# Antibody mutations at the surface of a formiminotransferase-containing protein

The target was a formiminotransferase-containing protein from an Elusimicrobiota bacterium, and the sequence used may represent just one of its domains. The site took in a loop, the strands and helices beside it, and the chain's N-terminus.

Target sequence: MGLVECVPNFSEGQNDEVISQITNAMGSVKGIKILDIEKDPNHNRCVISFVGSEDVVVEAAFKGIKKSI

The binder was an antibody Fv, with a heavy and a light variable domain.

Starting sequences: VH: EVQLEESGPELVKPGASVKISCKASGYNITEYTMNWLRQKPGQGLEWIGWVRSILENYNEKFKDKATLTADTSSSIVYMHLSSLTSDDNAVYFCTRDNDDGAIEYWGEGTLLTVSS VL: DILMTQTPLSLPVSLGDQASISCRSSQSLETIFGNSGLEWYLQKPGQSPTLLIYKASNRASGVPDRFSGSGSGTDFTLKISRVEAEDLGVYYCFQDRYQPETFGAGTKLEVK

Co-folded model of the target and the binder:
Amino acid sequence: MGLVECVPNFSEGQNDEVISQITNAMGSVKGIKILDIEKDPNHNRCVISFVGSEDVVVEAAFKGIKKSI
Amino acid sequence: EVQLEESGPELVKPGASVKISCKASGYNITEYTMNWLRQKPGQGLEWIGWVRSILENYNEKFKDKATLTADTSSSIVYMHLSSLTSDDNAVYFCTRDNDDGAIEYWGEGTLLTVSS
Amino acid sequence: DILMTQTPLSLPVSLGDQASISCRSSQSLETIFGNSGLEWYLQKPGQSPTLLIYKASNRASGVPDRFSGSGSGTDFTLKISRVEAEDLGVYYCFQDRYQPETFGAGTKLEVK
Repeated sequence: MGLVECVPNFSEGQNDEVISQITNAMGSVKGIKILDIEKDPNHNRCVISFVGSEDVVVEAAFKGIKKSI
Repeated sequence: EVQLEESGPELVKPGASVKISCKASGYNITEYTMNWLRQKPGQGLEWIGWVRSILENYNEKFKDKATLTADTSSSIVYMHLSSLTSDDNAVYFCTRDNDDGAIEYWGEGTLLTVSS
Repeated sequence: DILMTQTPLSLPVSLGDQASISCRSSQSLETIFGNSGLEWYLQKPGQSPTLLIYKASNRASGVPDRFSGSGSGTDFTLKISRVEAEDLGVYYCFQDRYQPETFGAGTKLEVK
């Protein structure tokens, strides 16, 4: 079972607390490693890169999306 | 066929560091998550962290105590423990997860004794 | 961190009895796939733990069918239908849904 990198975008680029909440939710899933957080305040967007196995990354993506709503 | 061979017991002085090894055979260590756990005398189990390929992650409790590395060419994973005290007295296990994330294979454990 | 609460902490039995061990998690362990990241391990004296049950109810290879796991969400149970001498030791529940992965405190199954 191989490792998969995911690079989702979220509609928050300015509020560090919100970005941290999203990142922590995704990183809380077992087997996930957060690799990078890129902010784009001008477009109010961030990119959170993470890695894990196929099922684990799906769980983490769901947690991130759920936290961002 | 899967085997995890831990390095032998360690007796060390307070303040020292130690590097515990786990030789894995029967599989490619880049394809499975391996863990380190500890068990203090007469107590339960604590998860320290995982390593997979070139990635590692830690229980926050152990972030300043333990460093996990892997040598994929030799199929050995390592745990370096620093600034040892008697609180670090424990048996340390290396383990491998199965495809479902459960800990299927366990090393025999490495007894660490920090002299008081 | 997810707190895992096992009850009882000590379970004295006669051989041949049924035994039941409870594990409760401080948060739901259910994944989006509908399974739960909950395992049971047995540690016999002087040995490494061995896997009994994974995903709450699946027996690991070689585990006798007198062992069964049940539960979902936050409440889980391990049952042993007829305790044998080889079953004595400490039973741990373990969650692998969230980092840091955490164990229960253990339940010692012993002869009364």

Numbering runs sequentially along each chain and follows no antibody scheme. All structures and outcomes here were computed, and none was tested experimentally. Each step compared one mutation with the baseline, meaning the best design up to that point.

## CDR-L3 and CDR-H2 around the target loop

The first step was light Q99H. The glutamine hydrogen-bonded to the target backbone at G27, V29 and I32 and lay against V29 and K30, while its own backbone bonded to that of S28. The variant was predicted to bind worse. It had no reliable placement on the target, so its contacts could not be read. Glutamine's flexible amide can donate and accept hydrogen bonds at once, and a rigid ring probably could not match that geometry.

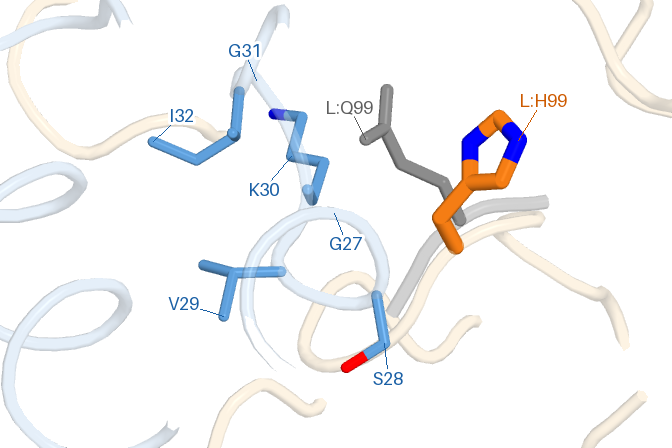
Light Q99H beside target residues G27 to I32, with the old side chain in gray, the new one in orange and the target's residues in blue. Only one of the repeated predictions is pictured each time, with dashes for its possible hydrogen bonds; the description keeps to bonds found in a majority of the models.

Heavy E56D shortened a glutamate that held target K33 through a salt bridge and a backbone hydrogen bond. It was predicted to be neutral and was not kept. Aspartate preserved both interactions, presumably because a flexible lysine can meet either acid.

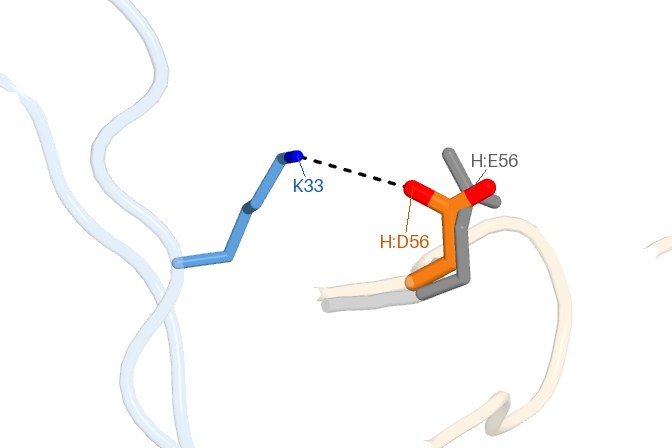
Heavy E56D with target K33.

Light Q99R replaced the glutamine bonded along the target's G27 to I32 backbone. Computed binding went down sharply, and the variant had no dependable bound structure. Arginine is longer, cannot accept hydrogen bonds through its side chain, and would bring positive charge near target K30. Together with the histidine result, this suggested a snug fit for the neutral amide.

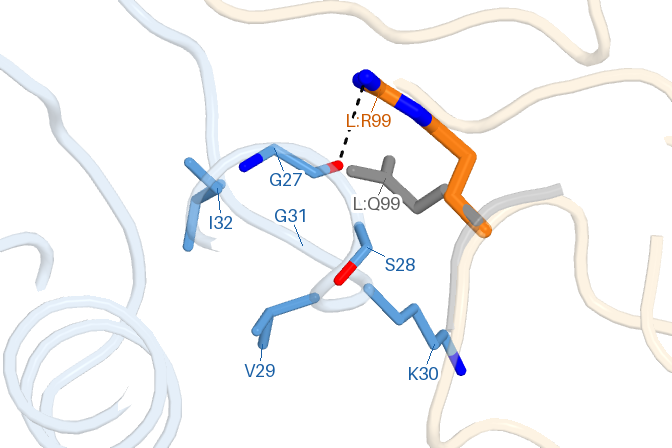
Light Q99R with the target segment from G27 to I32.

Light D96S changed an aspartate that only grazed target K30. This variant was expected to be a stronger binder and became the baseline. Serine hardly touched K30 either, but light Q99 gained a hydrogen bond to the backbone of target G31. The benefit may have been indirect, with a small, uncharged residue letting CDR-L3 settle against the loop.

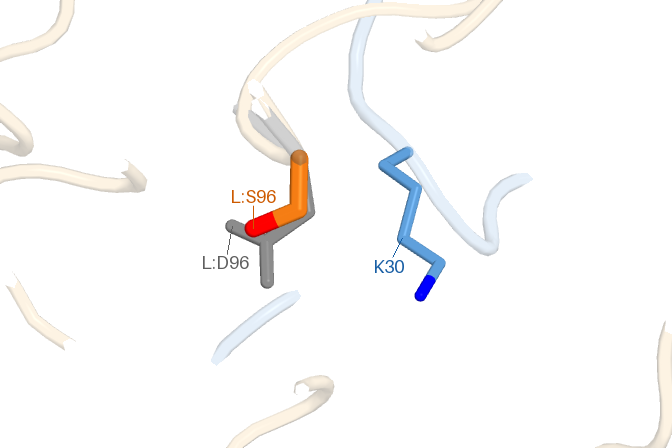
Light D96S with target K30.

## The heavy chain by the target's strands and N-terminus

Next came heavy L55Y, at a CDR-H2 leucine that rested on target V51. The variant was predicted to bind far better and was carried forward. Tyrosine kept V51 and also reached L3, K33 and L35. Its broad ring probably covered a largely hydrophobic patch of strand that leucine had only begun to use.

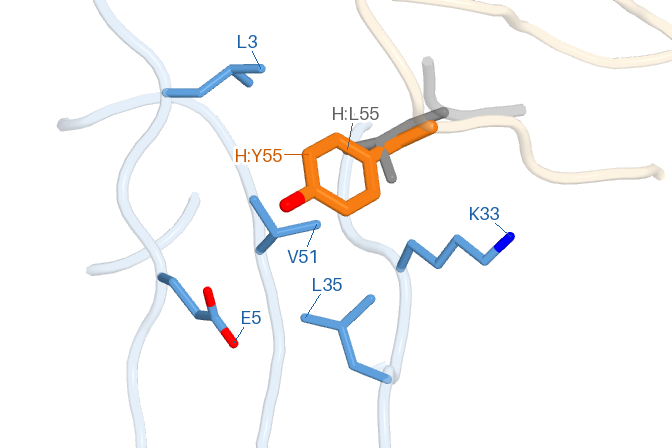
Heavy L55Y among target L3, E5, K33, L35 and V51.

Heavy E31D altered a CDR-H1 glutamate in marginal contact with target M1. Computed binding stayed about level, and the baseline stood. Aspartate made no lasting contact, so the original touch had probably contributed little.

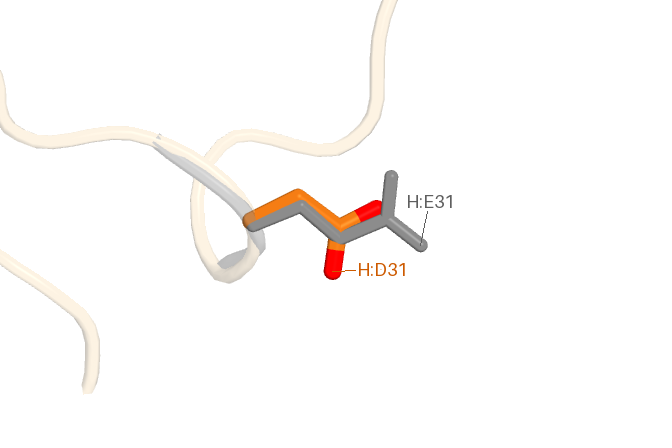
Heavy E31D, with no target residue near enough to be drawn.

Heavy S53T added a methyl group to a serine that brushed target L3. By the model, the variant was about as likely to bind as the baseline, and it was set aside. Threonine remained at the fringe of L3, apparently burying little extra surface.

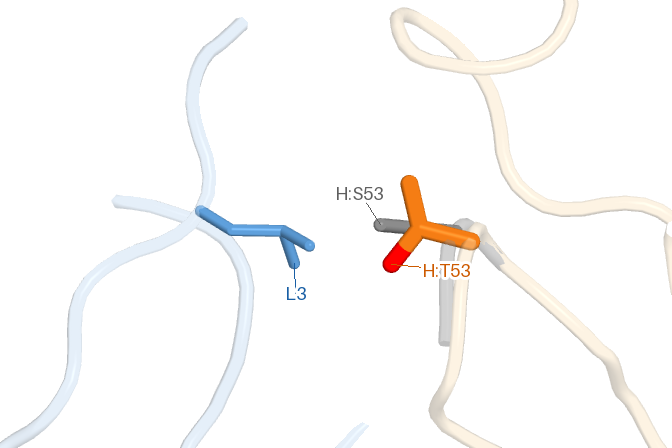
Heavy S53T with target L3.

## Contacts around target E59 and K30

Light I32P replaced a CDR-L1 isoleucine that sat against target V58, E59 and F62 and hydrogen-bonded to E59 through its backbone. The mutation was predicted to be strongly deleterious. Proline touched only E59, the hydrogen bond vanished, and neighboring light F33 lost V58. Proline has no backbone NH and restricts loop shape, which could account for losing both the bond and the hydrophobic contacts.

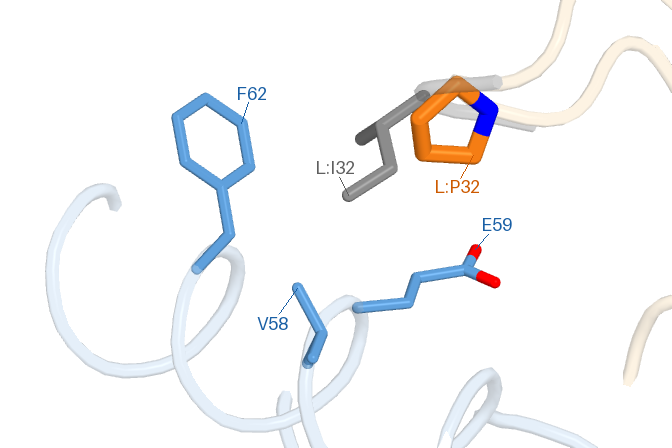
Light I32P with target V58, E59 and F62.

Heavy E56D was then tried on the updated baseline, where the glutamate still paired with target K33. It was again predicted to be neutral and was not adopted. The salt bridge and backbone bond both survived, so either length of acid seemed adequate.

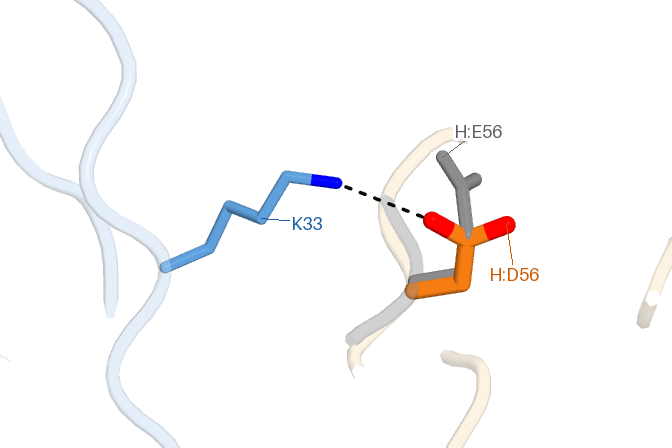
Heavy E56D next to target K33.

Light E101Y replaced a CDR-L3 glutamate that lay against target K30 and, in this baseline, formed a salt bridge with it. The variant was expected to be a weaker binder. Tyrosine still contacted K30 and bonded to the backbone of G31, but the salt bridge was gone. Light Q99 also lost its own bond to G31, and light F33 lost V58. The new bond apparently could not make up for the missing charge pair and the disturbance around it.

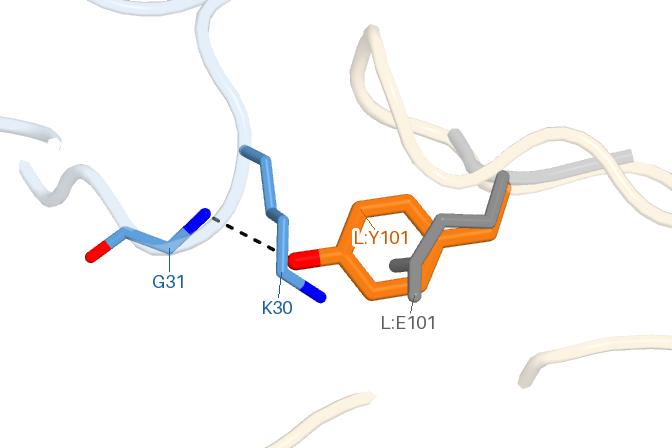
Light E101Y with target K30 and G31.

Heavy N35Q lengthened a CDR-H1 asparagine that had no consistent target contact. Computed binding went up, and this became the new baseline. Glutamine just reached target K30, a contact too faint to explain the gain by itself.

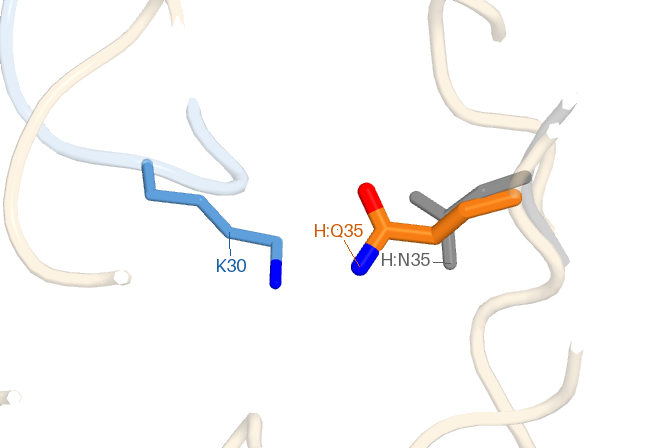
Heavy N35Q with target K30.

## CDR-H2 along the strands

Heavy Y55E replaced the tyrosine, which in the current baseline covered target L3, L35 and V51 and hydrogen-bonded to E5. The variant was much less likely to bind, by the model, and no trustworthy complex emerged. Glutamate would put a charge on a hydrophobic patch, close to the like charge of E5. That reading fitted all the residues seen here: leucine gave some cover, tyrosine gave more, and an acid was poorly matched.

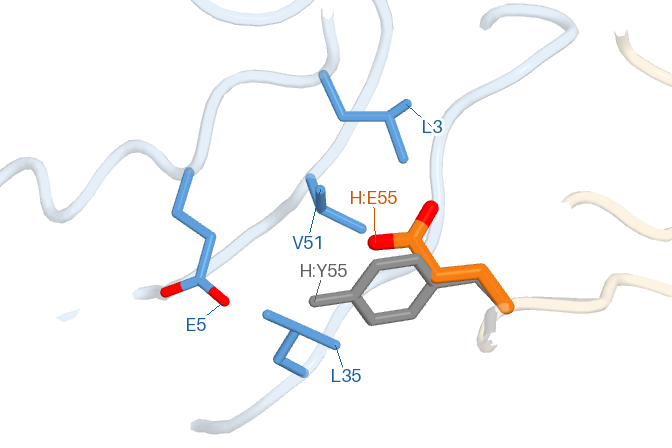
Heavy Y55E laid onto the earlier design's pose, with target L3, E5, L35 and V51.

Heavy N57Y changed an asparagine that hydrogen-bonded to the backbone of target I32. The variant was predicted to bind about as well as the baseline, which stayed in place. Tyrosine lost the bond and only skimmed G27 and I32, while heavy W50 lost contact with K33. The contacts did not explain why these losses cost so little.

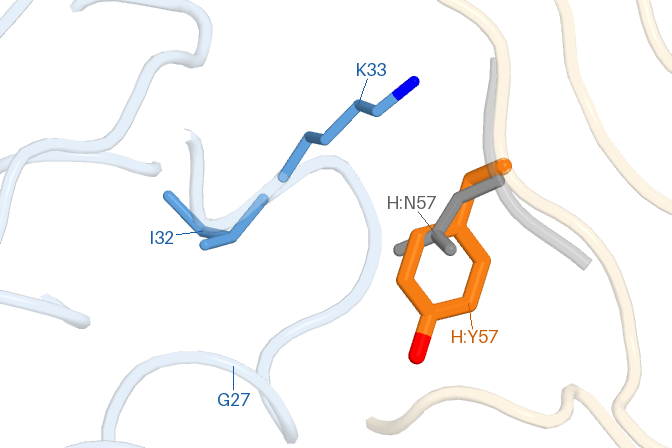
Heavy N57Y with target G27, I32 and K33.

## CDR-L1 against the helix

Light F33Y added a hydroxyl to a ring that leaned on target D55 and V58. It was predicted to be neutral and was not kept. Tyrosine stayed on D55 and bonded to its backbone but no longer contacted V58, so a polar gain may have offset a hydrophobic loss.

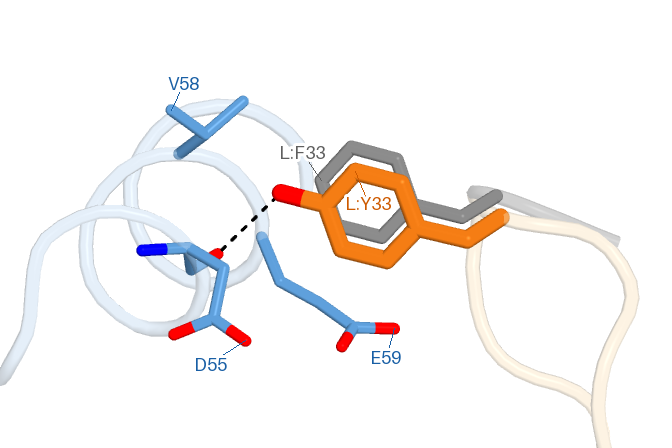
Light F33Y with target D55, V58 and E59.

Light T31S trimmed a threonine that scarcely reached target E59. Computed binding hardly moved, and the baseline was retained. Serine made the same faint contact, suggesting that the methyl group mattered little.

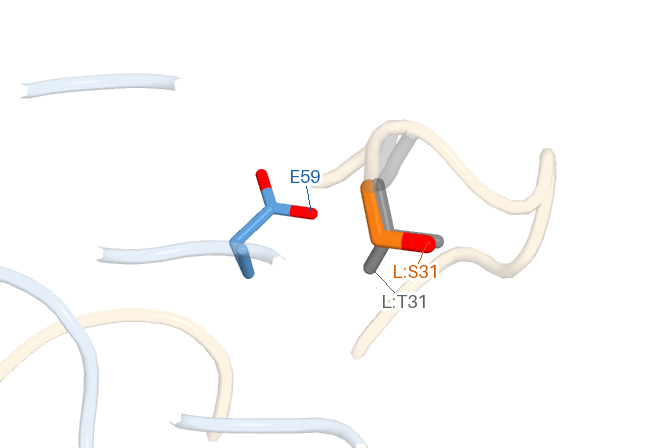
Light T31S with target E59.

Light I32V shortened the isoleucine that contacted target V58, E59 and F62 and bonded to E59 through its backbone. The variant was expected to be neither a stronger nor a weaker binder and was not taken forward. Valine gave up V58 but kept E59, F62 and the backbone bond, while light T31 moved into contact with E59. Compared with proline, this suggested that an intact backbone NH and some hydrophobic contact mattered more than the full length of isoleucine.

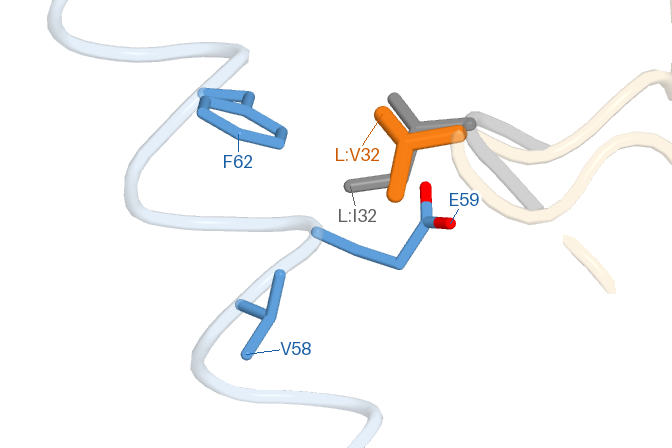
Light I32V with target V58, E59 and F62.

## The whole interface

The best design carried light D96S, heavy L55Y and heavy N35Q. It was predicted to bind far better than the starting antibody, with a confidently modelled interface.

Final sequences: VH: EVQLEESGPELVKPGASVKISCKASGYNITEYTMQWLRQKPGQGLEWIGWVRSIYENYNEKFKDKATLTADTSSSIVYMHLSSLTSDDNAVYFCTRDNDDGAIEYWGEGTLLTVSS VL: DILMTQTPLSLPVSLGDQASISCRSSQSLETIFGNSGLEWYLQKPGQSPTLLIYKASNRASGVPDRFSGSGSGTDFTLKISRVEAEDLGVYYCFQSRYQPETFGAGTKLEVK

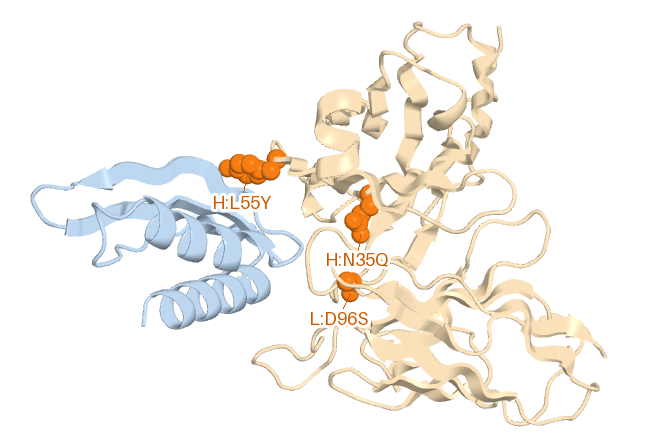
The final complex, with the target in pale blue, the binder in pale orange and the side chains that differ from the start as orange spheres.

At the target loop, the predictions favored glutamine at light 99, bonding to the exposed backbone, and an acid at light 101 paired with K30. Heavy D97 also formed a salt bridge with K30, and heavy G101 and light R97 held that residue through backbone bonds, though these positions were never varied. Nearby, serine was preferred to aspartate at light 96 and glutamine to asparagine at heavy 35, possibly for indirect reasons.

On the strands, the predictions favored tyrosine at heavy 55, with its ring over L3, L35 and V51 and a hydrogen bond to E5. Either acid at heavy 56 suited K33. On the helix, light 32 worked as isoleucine or valine, keeping its backbone bond to E59, and light 33 as phenylalanine or tyrosine. The modelled interface also included heavy W50 against G31 and K33, heavy R52 at M1 and L3, light R97 paired with E59, and light Y98 at S28 and K63, all untested by mutation.

Conservative swaps at heavy 31, heavy 53 and light 31 made little predicted difference, as did tyrosine at heavy 57. The predictions argued against histidine or arginine at light 99, glutamate at heavy 55, proline at light 32, and trading the acid at light 101 for tyrosine.